Interviewer: The target is a bacterial heavy metal-responsive transcriptional regulator: MTVDAPYTIGGLAKAAGVPTSTVRYYERRGLLRPQARSDGNYRLYSREALARLRFVRSAQTAGFTLSDITLLLRFRDGEAAPCRQVQDLIRARAARVAAQMQQLQEVEGMLRRWLAACRRSERTGKCAVLEGLAAVNPGCCEKT

The starting binder is: RERERIIRELLIMIFDLENKIKELMQELDETDDDDDEVEEIFEKIDQNEETEEELIEILKKLMK

The predicted pose of the binder on its target:
């Protein structure tokens, strides 16, 4: 059954809320492809292409790389591979995200402690404060 | 020890690359689609994605 292709690239971009340059980039990366060509030989896209574009944007928001998303799309498209491989990918991504969050939370905590220490010493000379990462030895936030 | 320090550095570098990619995608969303700047942004995104994947592979090996 042939799917209608109601969108030009501009129409697709407008429906997805992105510029045509973003659509071209996804097509360049193989994440999206046109359904057909018009009489004027320009690309036409289906409603499925819109759904696919929205999927790509959502997955990027979740932090998947574009290479990851390519694999996810192949699974979504029903290619006979590699369901276990996709599960492993998702699991690995989640674990990496959790590790990154923990490292960033430690950095944030350190910065908060440095700010508190600087506020406590404020009465000594109000140096503007921004003895930030470049100036302040982590000792303000280490055990001592 | 040394291994743990390297893992921490990789995680920070990967995070920075992910943020740069997000910023470049936002810049792409704001750029005219007929501009040579669009192609330059494409290449920057490609480069950062490739680097991130390389670092992730190194990180996976270290965490075994």
């Amino acid at each position: 059954m042939t799917v209608d292709a109601p969108y030009t690239i501009g129409g697709l971009a407008k429906a997805a809320g992105v510029p045509t340059s973003t659509v071209r980039y996804y097509e360049r990366r193989g994440l999206l492809r046109p359904q057909a060509r018009s009489d004027g030989n320009y690309r036409l896209y289906s409603r499925e292409a819109l759904a696919r574009l929205r999927f790509v944007r959502s997955a990027q928001t979740a932090g998947f790389t574009l290479s990851d998303i390519t694999l996810l799309l192949r699974f979504r498209d029903g290619e006979a591979a590699p369901c276990r491989q996709v599960q492993d990918l998702i699991r690995a991504r989640a674990a990496r995200v959790a590790a990154q969050m923990q490292q960033l939370q430690e950095v944030e905590g350190m910065l908060r402690r440095w700010l508190a220490a600087c506020r406590r010493s404020e009465r000594t000379g109000k140096c503007a404060v921004l003895e930030g990462l470049a100036a302040v030895n982590p000792g303000c936030c280490e055990k001592t | 020890r040394e291994r743990e320090r390297i893992i921490r550095e990789l995680l920070i570098m990967i995070f920075d690359l992910e943020n740069k990619i997000k910023e470049l995608m936002q810049e792409l969303d704001e750029t005219d689609d007929d501009d040579d700047e669009v192609e330059e942004i494409f290449e920057k995104i490609d480069q950062n994605e490739e680097t991130e994947e390389e670092l992730i592979e190194i990180l996976k090996k270290l965490m075994k």

Designer: Every structure and binding effect here is a computed prediction, not an experimental measurement.

Interviewer: In the binder's first helix, L11 rests on target A99 and Q100, while L28 touches target S21 and Y25, with a backbone hydrogen bond to S21. Second-helix E43 grazes target R28. Would L11→E + L28→A + E43→Q make the binder better?

Designer: Probably not; it looks worse, with no reliable bound arrangement. Removing two leucines may cost nonpolar contact, though no mutation can be singled out. The starting binder remains the template, the best design so far, on which each mutant is built.

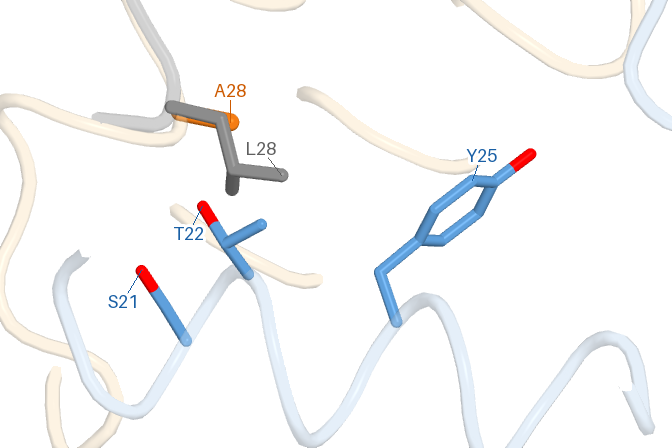
L28→A overlaid on the template's pose near target S21, T22 and Y25, with the old side chain gray, the new orange and target residues blue. Here and below, any dashes link polar atoms that lie close in one sampled model; the text goes by what most predictions agree on, which may be fewer bonds.

Interviewer: Binder D29, late in the first helix, touches target P19 and hydrogen-bonds to T22. Can you tell me whether D29→Y damages the interface?

Designer: Yes, binding likely suffers. The binder's placement becomes uncertain, perhaps because a bulky ring fits poorly beside the target's proline.

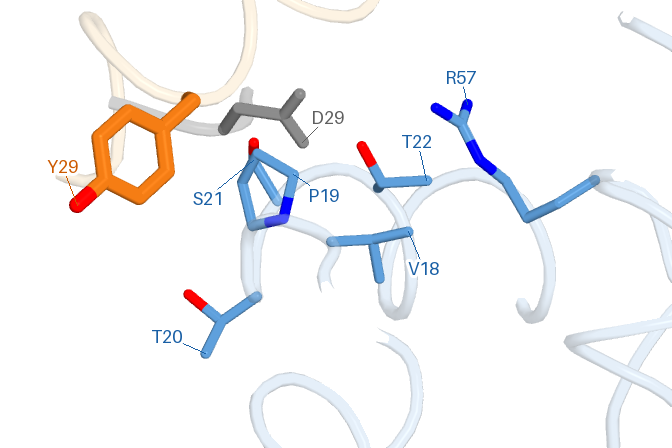
D29→Y with target P19, S21 and T22.

Interviewer: Binder R8 contacts target Q103, loop residue D33 skims target T20 and R24, and second-helix F42 lies against target R24, Y25 and R28. If we make R8→K + D33→E + F42→Y, do we lose affinity?

Designer: Yes, predicted affinity falls, and no convincing complex emerges. All three are conservative, but tyrosine's added hydroxyl could be awkward in a snug site. That is only a guess.

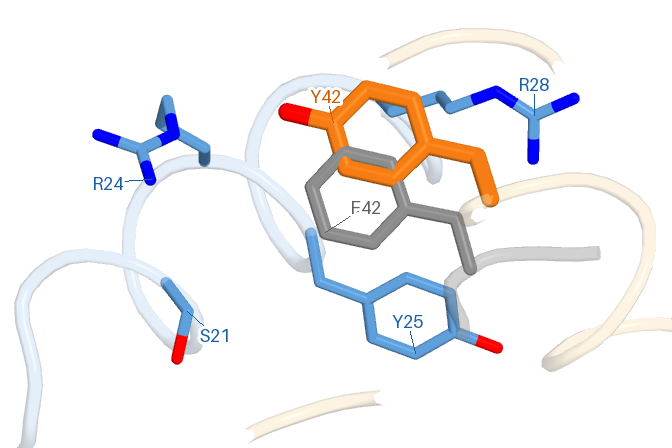
F42→Y among target R24, Y25 and R28.

Interviewer: Should L28→R be avoided, given that this binder leucine sits against target S21 and Y25?

Designer: Yes, binding is predicted to drop. There is no dependable structure to inspect, but a long, charged side chain plausibly replaces leucine poorly against the target's aromatic ring.

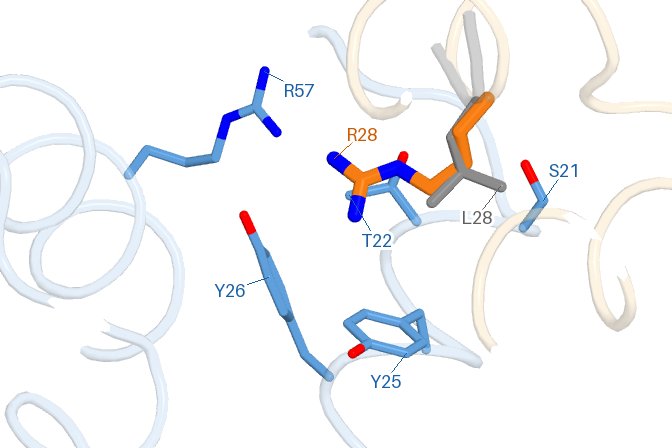
L28→R overlaid on the template's pose near target S21, Y25 and R57.

Interviewer: The binder's first-helix F15 just reaches target Q100, and second-helix I56 leans on target R96. Would F15→R + I56→L improve things?

Designer: Probably not; this mutant looks worse, and its docking is unresolved. Added positive charge near the target's arginines, or altered branching at binder position 56, could be responsible.

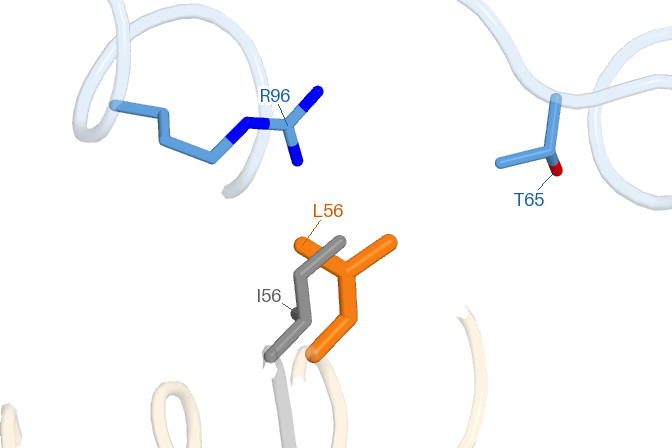
I56→L with target T65 and R96.

Interviewer: Can you tell whether I56→M alone, changing that same contact with target R96, harms the interface?

Designer: Yes, it likely weakens binding, leaving no trustworthy placement. Flexible methionine may support the arginine's hydrocarbon stem less well than the stiffer, beta-branched isoleucine.

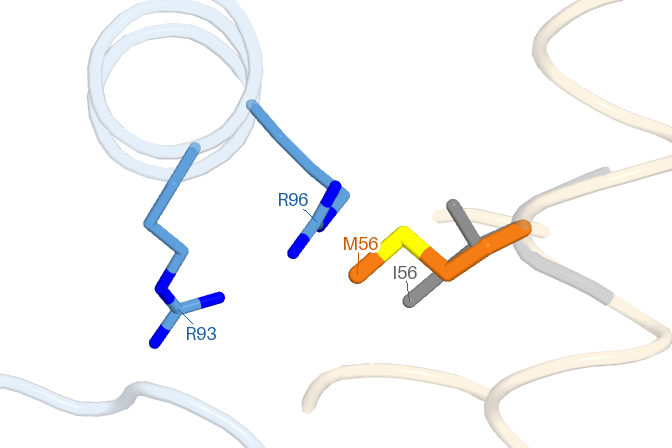
I56→M overlaid on the template's pose beside target R93 and R96.

Interviewer: Binder E53, in the second helix, hydrogen-bonds to target S67, while binder F15 and D33 make only glancing contacts. With F15→V + D33→Y + E53→R, do we lose affinity?

Designer: Yes, affinity is expected to fall, and the bound geometry is unclear. Arginine cannot accept a hydrogen bond from serine as glutamate can, making it a suspect among the three.

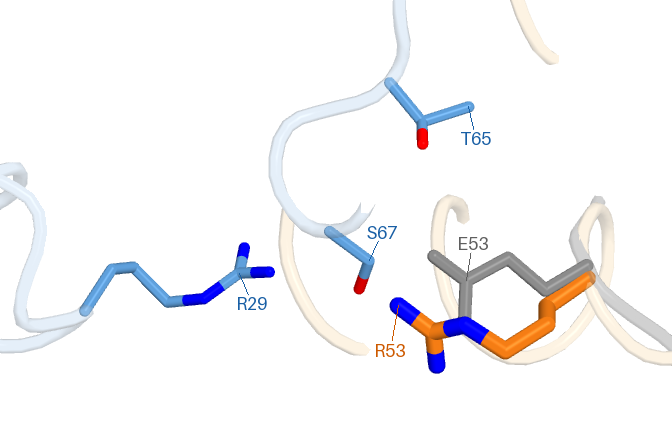
E53→R overlaid on the template's pose near target R29, T65 and S67.

Interviewer: The binder's second-helix I45 presses against target Y25. Should I45→L be avoided?

Designer: Not necessarily; it's predicted to be neutral. Leucine meets the same ring, which apparently accepts either hydrocarbon shape. The template keeps isoleucine.

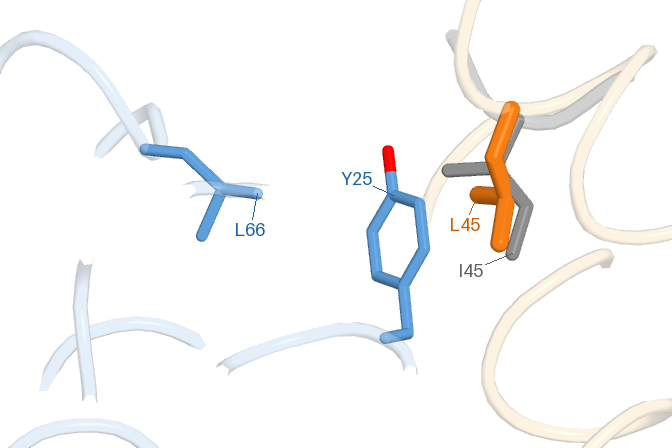
I45→L with target Y25 and L66.

Interviewer: Would F15→M, replacing the ring that grazes target Q100, make the binder better?

Designer: Probably not; it looks unchanged. Methionine settles against target Q100 and L104, and binder E18 gains a salt bridge to target R96. These extra contacts bring no evident benefit, so the mutation isn't kept.

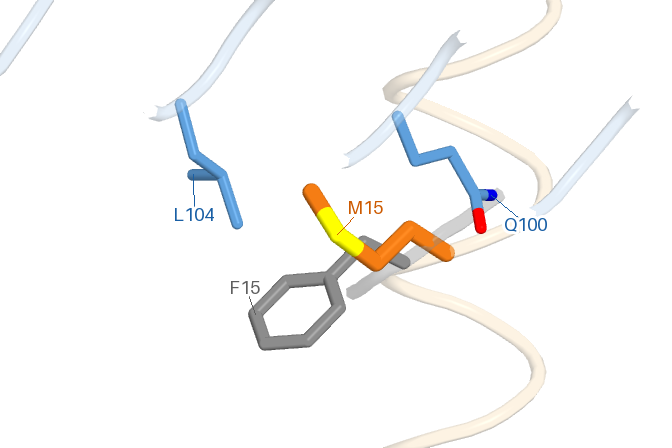
F15→M beside target Q100 and L104.

Interviewer: Does F15→L + L28→V damage the interface? It alters the light touch on target Q100 and the contacts with target S21 and Y25.

Designer: Yes, binding likely suffers, and the binder finds no clear seat. Valine may be too short to replace leucine. Every mutant replacing binder L28 so far fares worse, although only arginine is tested alone.

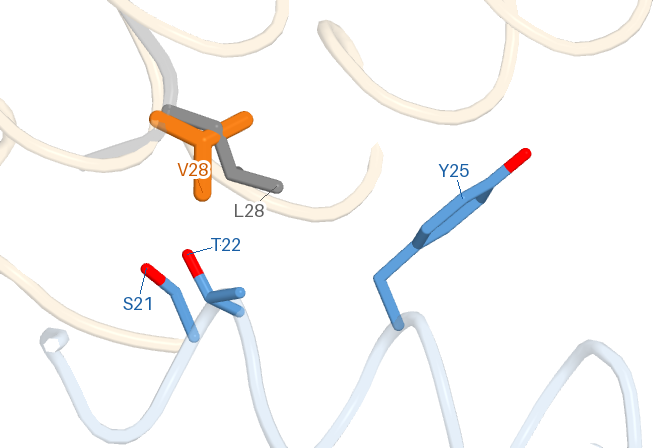
L28→V overlaid on the template's pose near target S21, T22 and Y25.

Interviewer: Binder R8, in the first helix, touches target Q103, while second-helix I56 and L59 both meet target R96. If we make R8→H + I56→V + L59→W, do we lose affinity?

Designer: No, predicted affinity is kept. Histidine hydrogen-bonds to target Q103, valine retains target R96, and tryptophan covers target A95 and R96. Binder E53 also adds contact with target S67. Valine shares isoleucine's beta branch, which may explain its tolerance. The template stays.

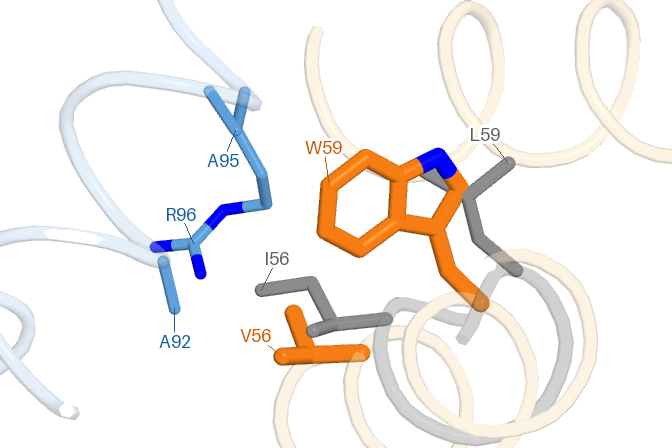
L59→W + I56→V with target A92, A95 and R96.

Interviewer: Binder F15 and second-helix E52 only brush target Q100 and T65, respectively. Should we avoid F15→Y + E52→N?

Designer: Not necessarily; the modelled effect is neutral. Tyrosine contacts target L104, asparagine still scarcely reaches target T65, and binder E18 pairs with target R96. Exchanging one polar side chain for another seems to accomplish little here. Neither mutation is retained.

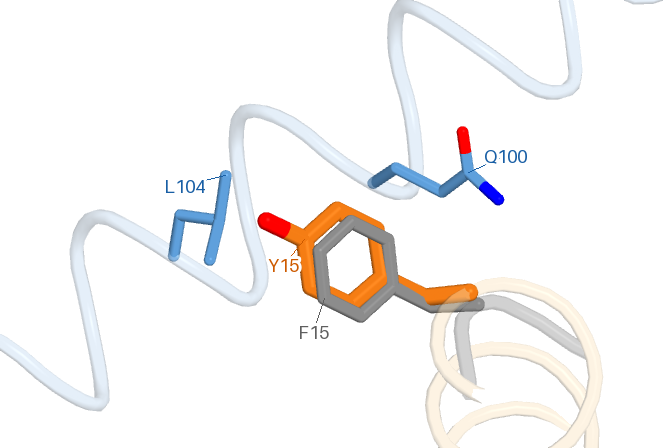
F15→Y beside target Q100 and L104.

Interviewer: The binder's first-helix M25 lies on target T22 and Y26. Binder V38 and E52 hardly reach target R24 and T65, respectively. Would M25→F + V38→E + E52→L make the binder better?

Designer: Probably, yes, by a large margin, and this becomes the template. Phenylalanine keeps both contacts and adds target Y25. Glutamate touches target S21 and forms a salt bridge with R24, while leucine rests against target T65. Binder R8 also gains a backbone hydrogen bond with target Q103, and binder D46 nestles against target Y25. Aromatic packing, charge pairing and covering threonine's methyl group could all contribute; their shares can't be separated.

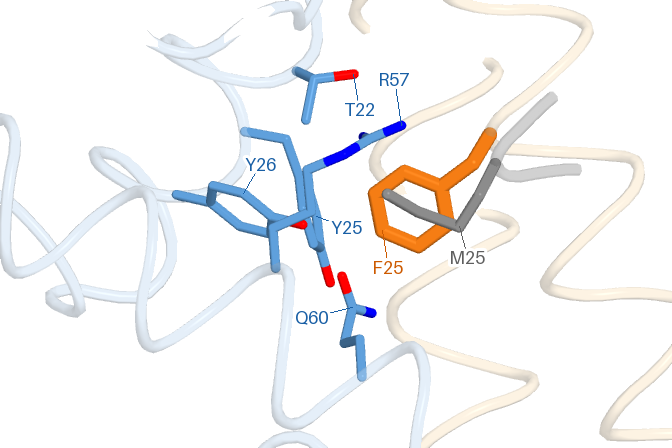
M25→F among target T22, Y25, Y26 and Q60.

Interviewer: In this template, first-helix I12 skims target Q103. Second-helix E49 touches target L66 and hydrogen-bonds to its backbone. Binder E53 contacts target T65 and bonds to S67's backbone and side chain. Can you say whether I12→T + E49→W + E53→H damages the interface?

Designer: Yes, binding likely suffers badly, with no credible bound arrangement. Carboxylates suit backbone NH groups and serine hydroxyls, and these rings probably cannot reproduce that bonding.

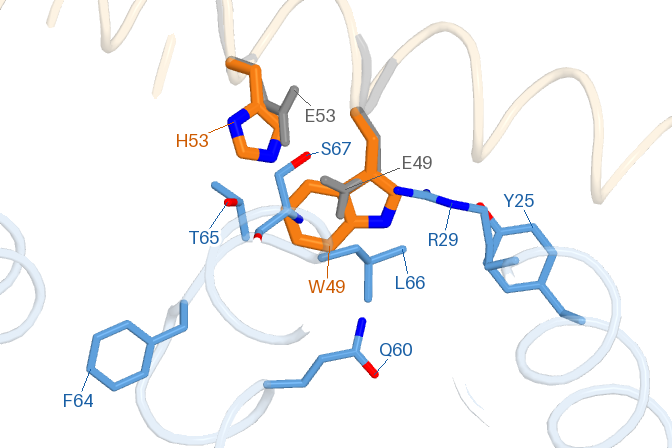
E49→W + E53→H overlaid on the template's pose near target T65, L66 and S67.

Interviewer: Binder L11 now touches target A99 and Q103, binder E38 engages target S21 and R24, and binder L52 meets target T65. Does L11→M + E38→D + L52→F cost affinity?

Designer: Yes, computed affinity falls. Methionine retains only target A99. Aspartate keeps the salt bridge but loses the packing, presumably through shorter reach. Phenylalanine still meets target T65, while binder D46 loses its packing against target Y25. These losses may add up.

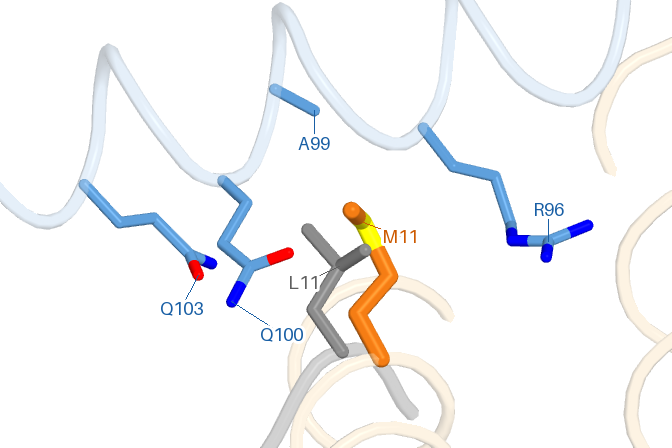
L11→M with target R96, A99, Q100 and Q103.

Interviewer: Should E49→R + E53→S be avoided? Those are the binder glutamates bonded to target L66 and S67.

Designer: Yes, predicted binding drops sharply, and the complex becomes uncertain. Arginine cannot accept those hydrogen bonds, and serine may fall short. This again suggests the acidic pair matters, without showing which member matters more.

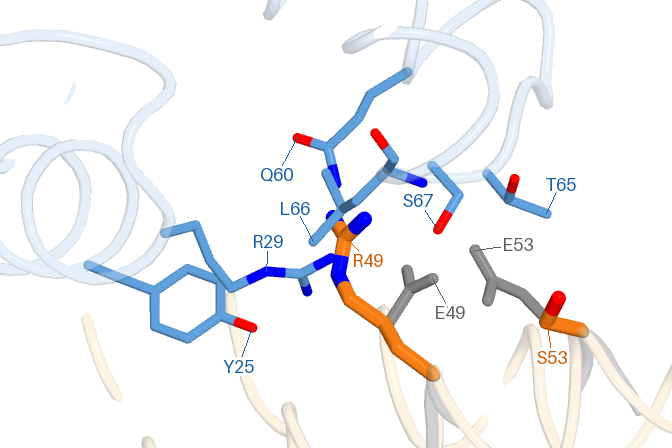
E49→R + E53→S overlaid on the template's pose near target R29, L66 and S67.

Interviewer: Binder E38 and E39 form salt bridges from the second helix to target R24 and R28, respectively, and binder L52 touches target T65. Would E38→F + E39→D + L52→I be an improvement?

Designer: Probably not; it looks far worse, with no well-defined placement. Removing one acid and shortening its neighbour could disrupt both salt bridges, though isoleucine may contribute too.

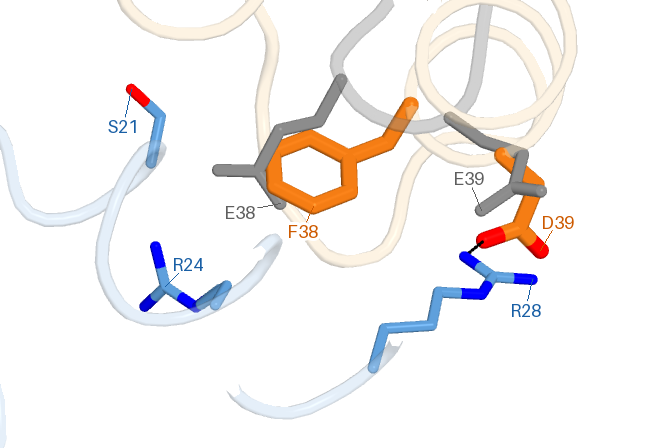
E38→F + E39→D with target S21, R24 and R28.

Interviewer: In the current template, binder D29 touches target P19 without its original hydrogen bond to target T22. Can you tell me whether D29→A damages the interface?

Designer: No, it likely benefits binding, and it joins the template. Alanine keeps the proline contact, while binder D46 loses packing against target Y25, so contacts alone don't explain the gain. A small, helix-friendly residue may fit without aspartate's cost of shedding water or tyrosine's bulk.

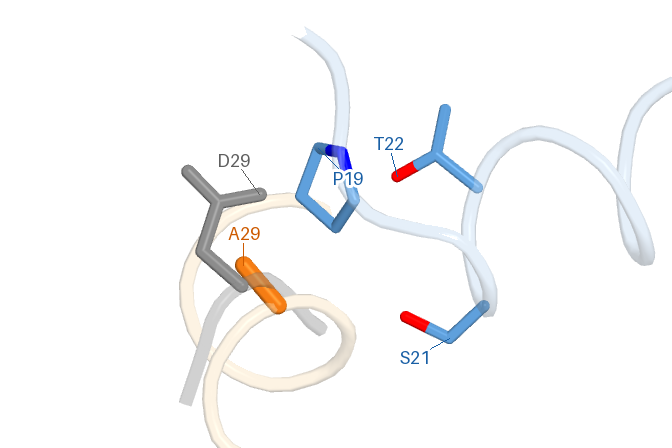
D29→A beside target P19, S21 and T22.

Interviewer: Binder L11 rests against target A99 and Q103, and binder E53 hydrogen-bonds to target S67. If we make L11→Y + E53→D, do we lose affinity?

Designer: No, we're predicted to gain it, and both mutations carry forward. Tyrosine lies against target R96 and A99, aspartate preserves the serine bond, and binder F15 gains contact with target Q100. An aromatic ring may suit the arginine, and the shorter acid still supplies an acceptor, but neither effect is isolated.

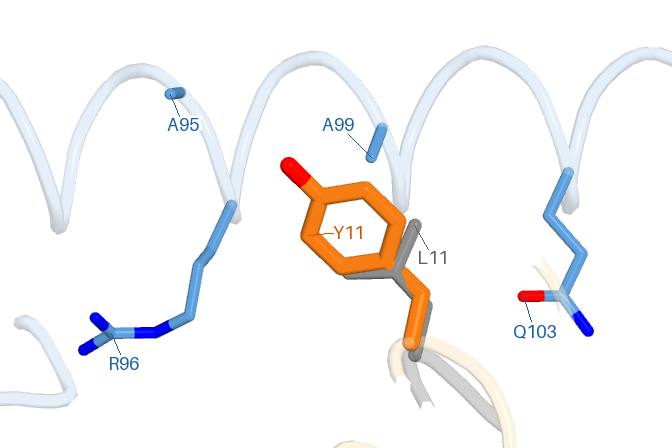
L11→Y among target A95, R96, A99 and Q103.

Interviewer: Which design is best overall?

Designer: The one carrying L11→Y + M25→F + D29→A + V38→E + E52→L + E53→D. It is predicted to be far better than the start, with a confidently modelled interface: RERERIIRELYIMIFDLENKIKELFQELAETDDDDDEEEEIFEKIDQNEETLDELIEILKKLMK

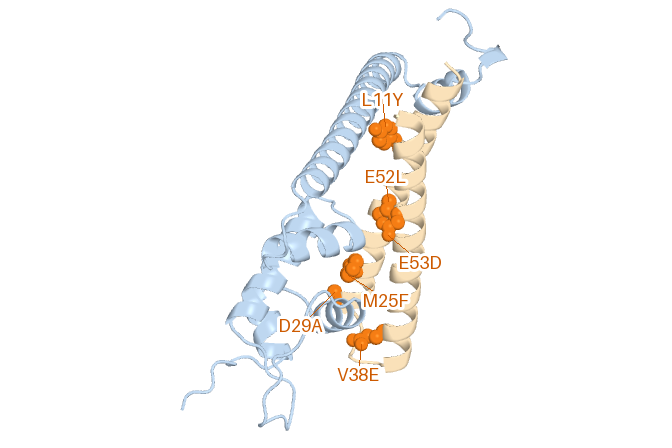
The final complex, with the target pale blue, the binder pale orange and side chains that differ from the start as orange spheres.

Interviewer: What does this target want from a binder?

Designer: The predictions favor nonpolar contact around the target helix spanning S21 to R28, supplied by binder F25, L28, F42 and isoleucine or leucine at 45, with a small alanine at 29 beside target P19. Binder acids at 38, 39, 43 and 46 complement target R24 and R28.

Along target T65 to S67, they favor binder acids at 49 and 53 with leucine at 52. Around target R96, they favor binder Y11, a beta-branched residue at 56 and a hydrophobic one at 59, with binder E18 pairing with target R93. Binder position 15 tolerates methionine or tyrosine.

Several of these preferences rest on combined mutations. The single mutants argue against arginine at binder position 28, tyrosine at 29 and methionine at 56. The largest predicted losses come with mutants that replace both acids at 49 and 53, or disturb those at 38 and 39 together.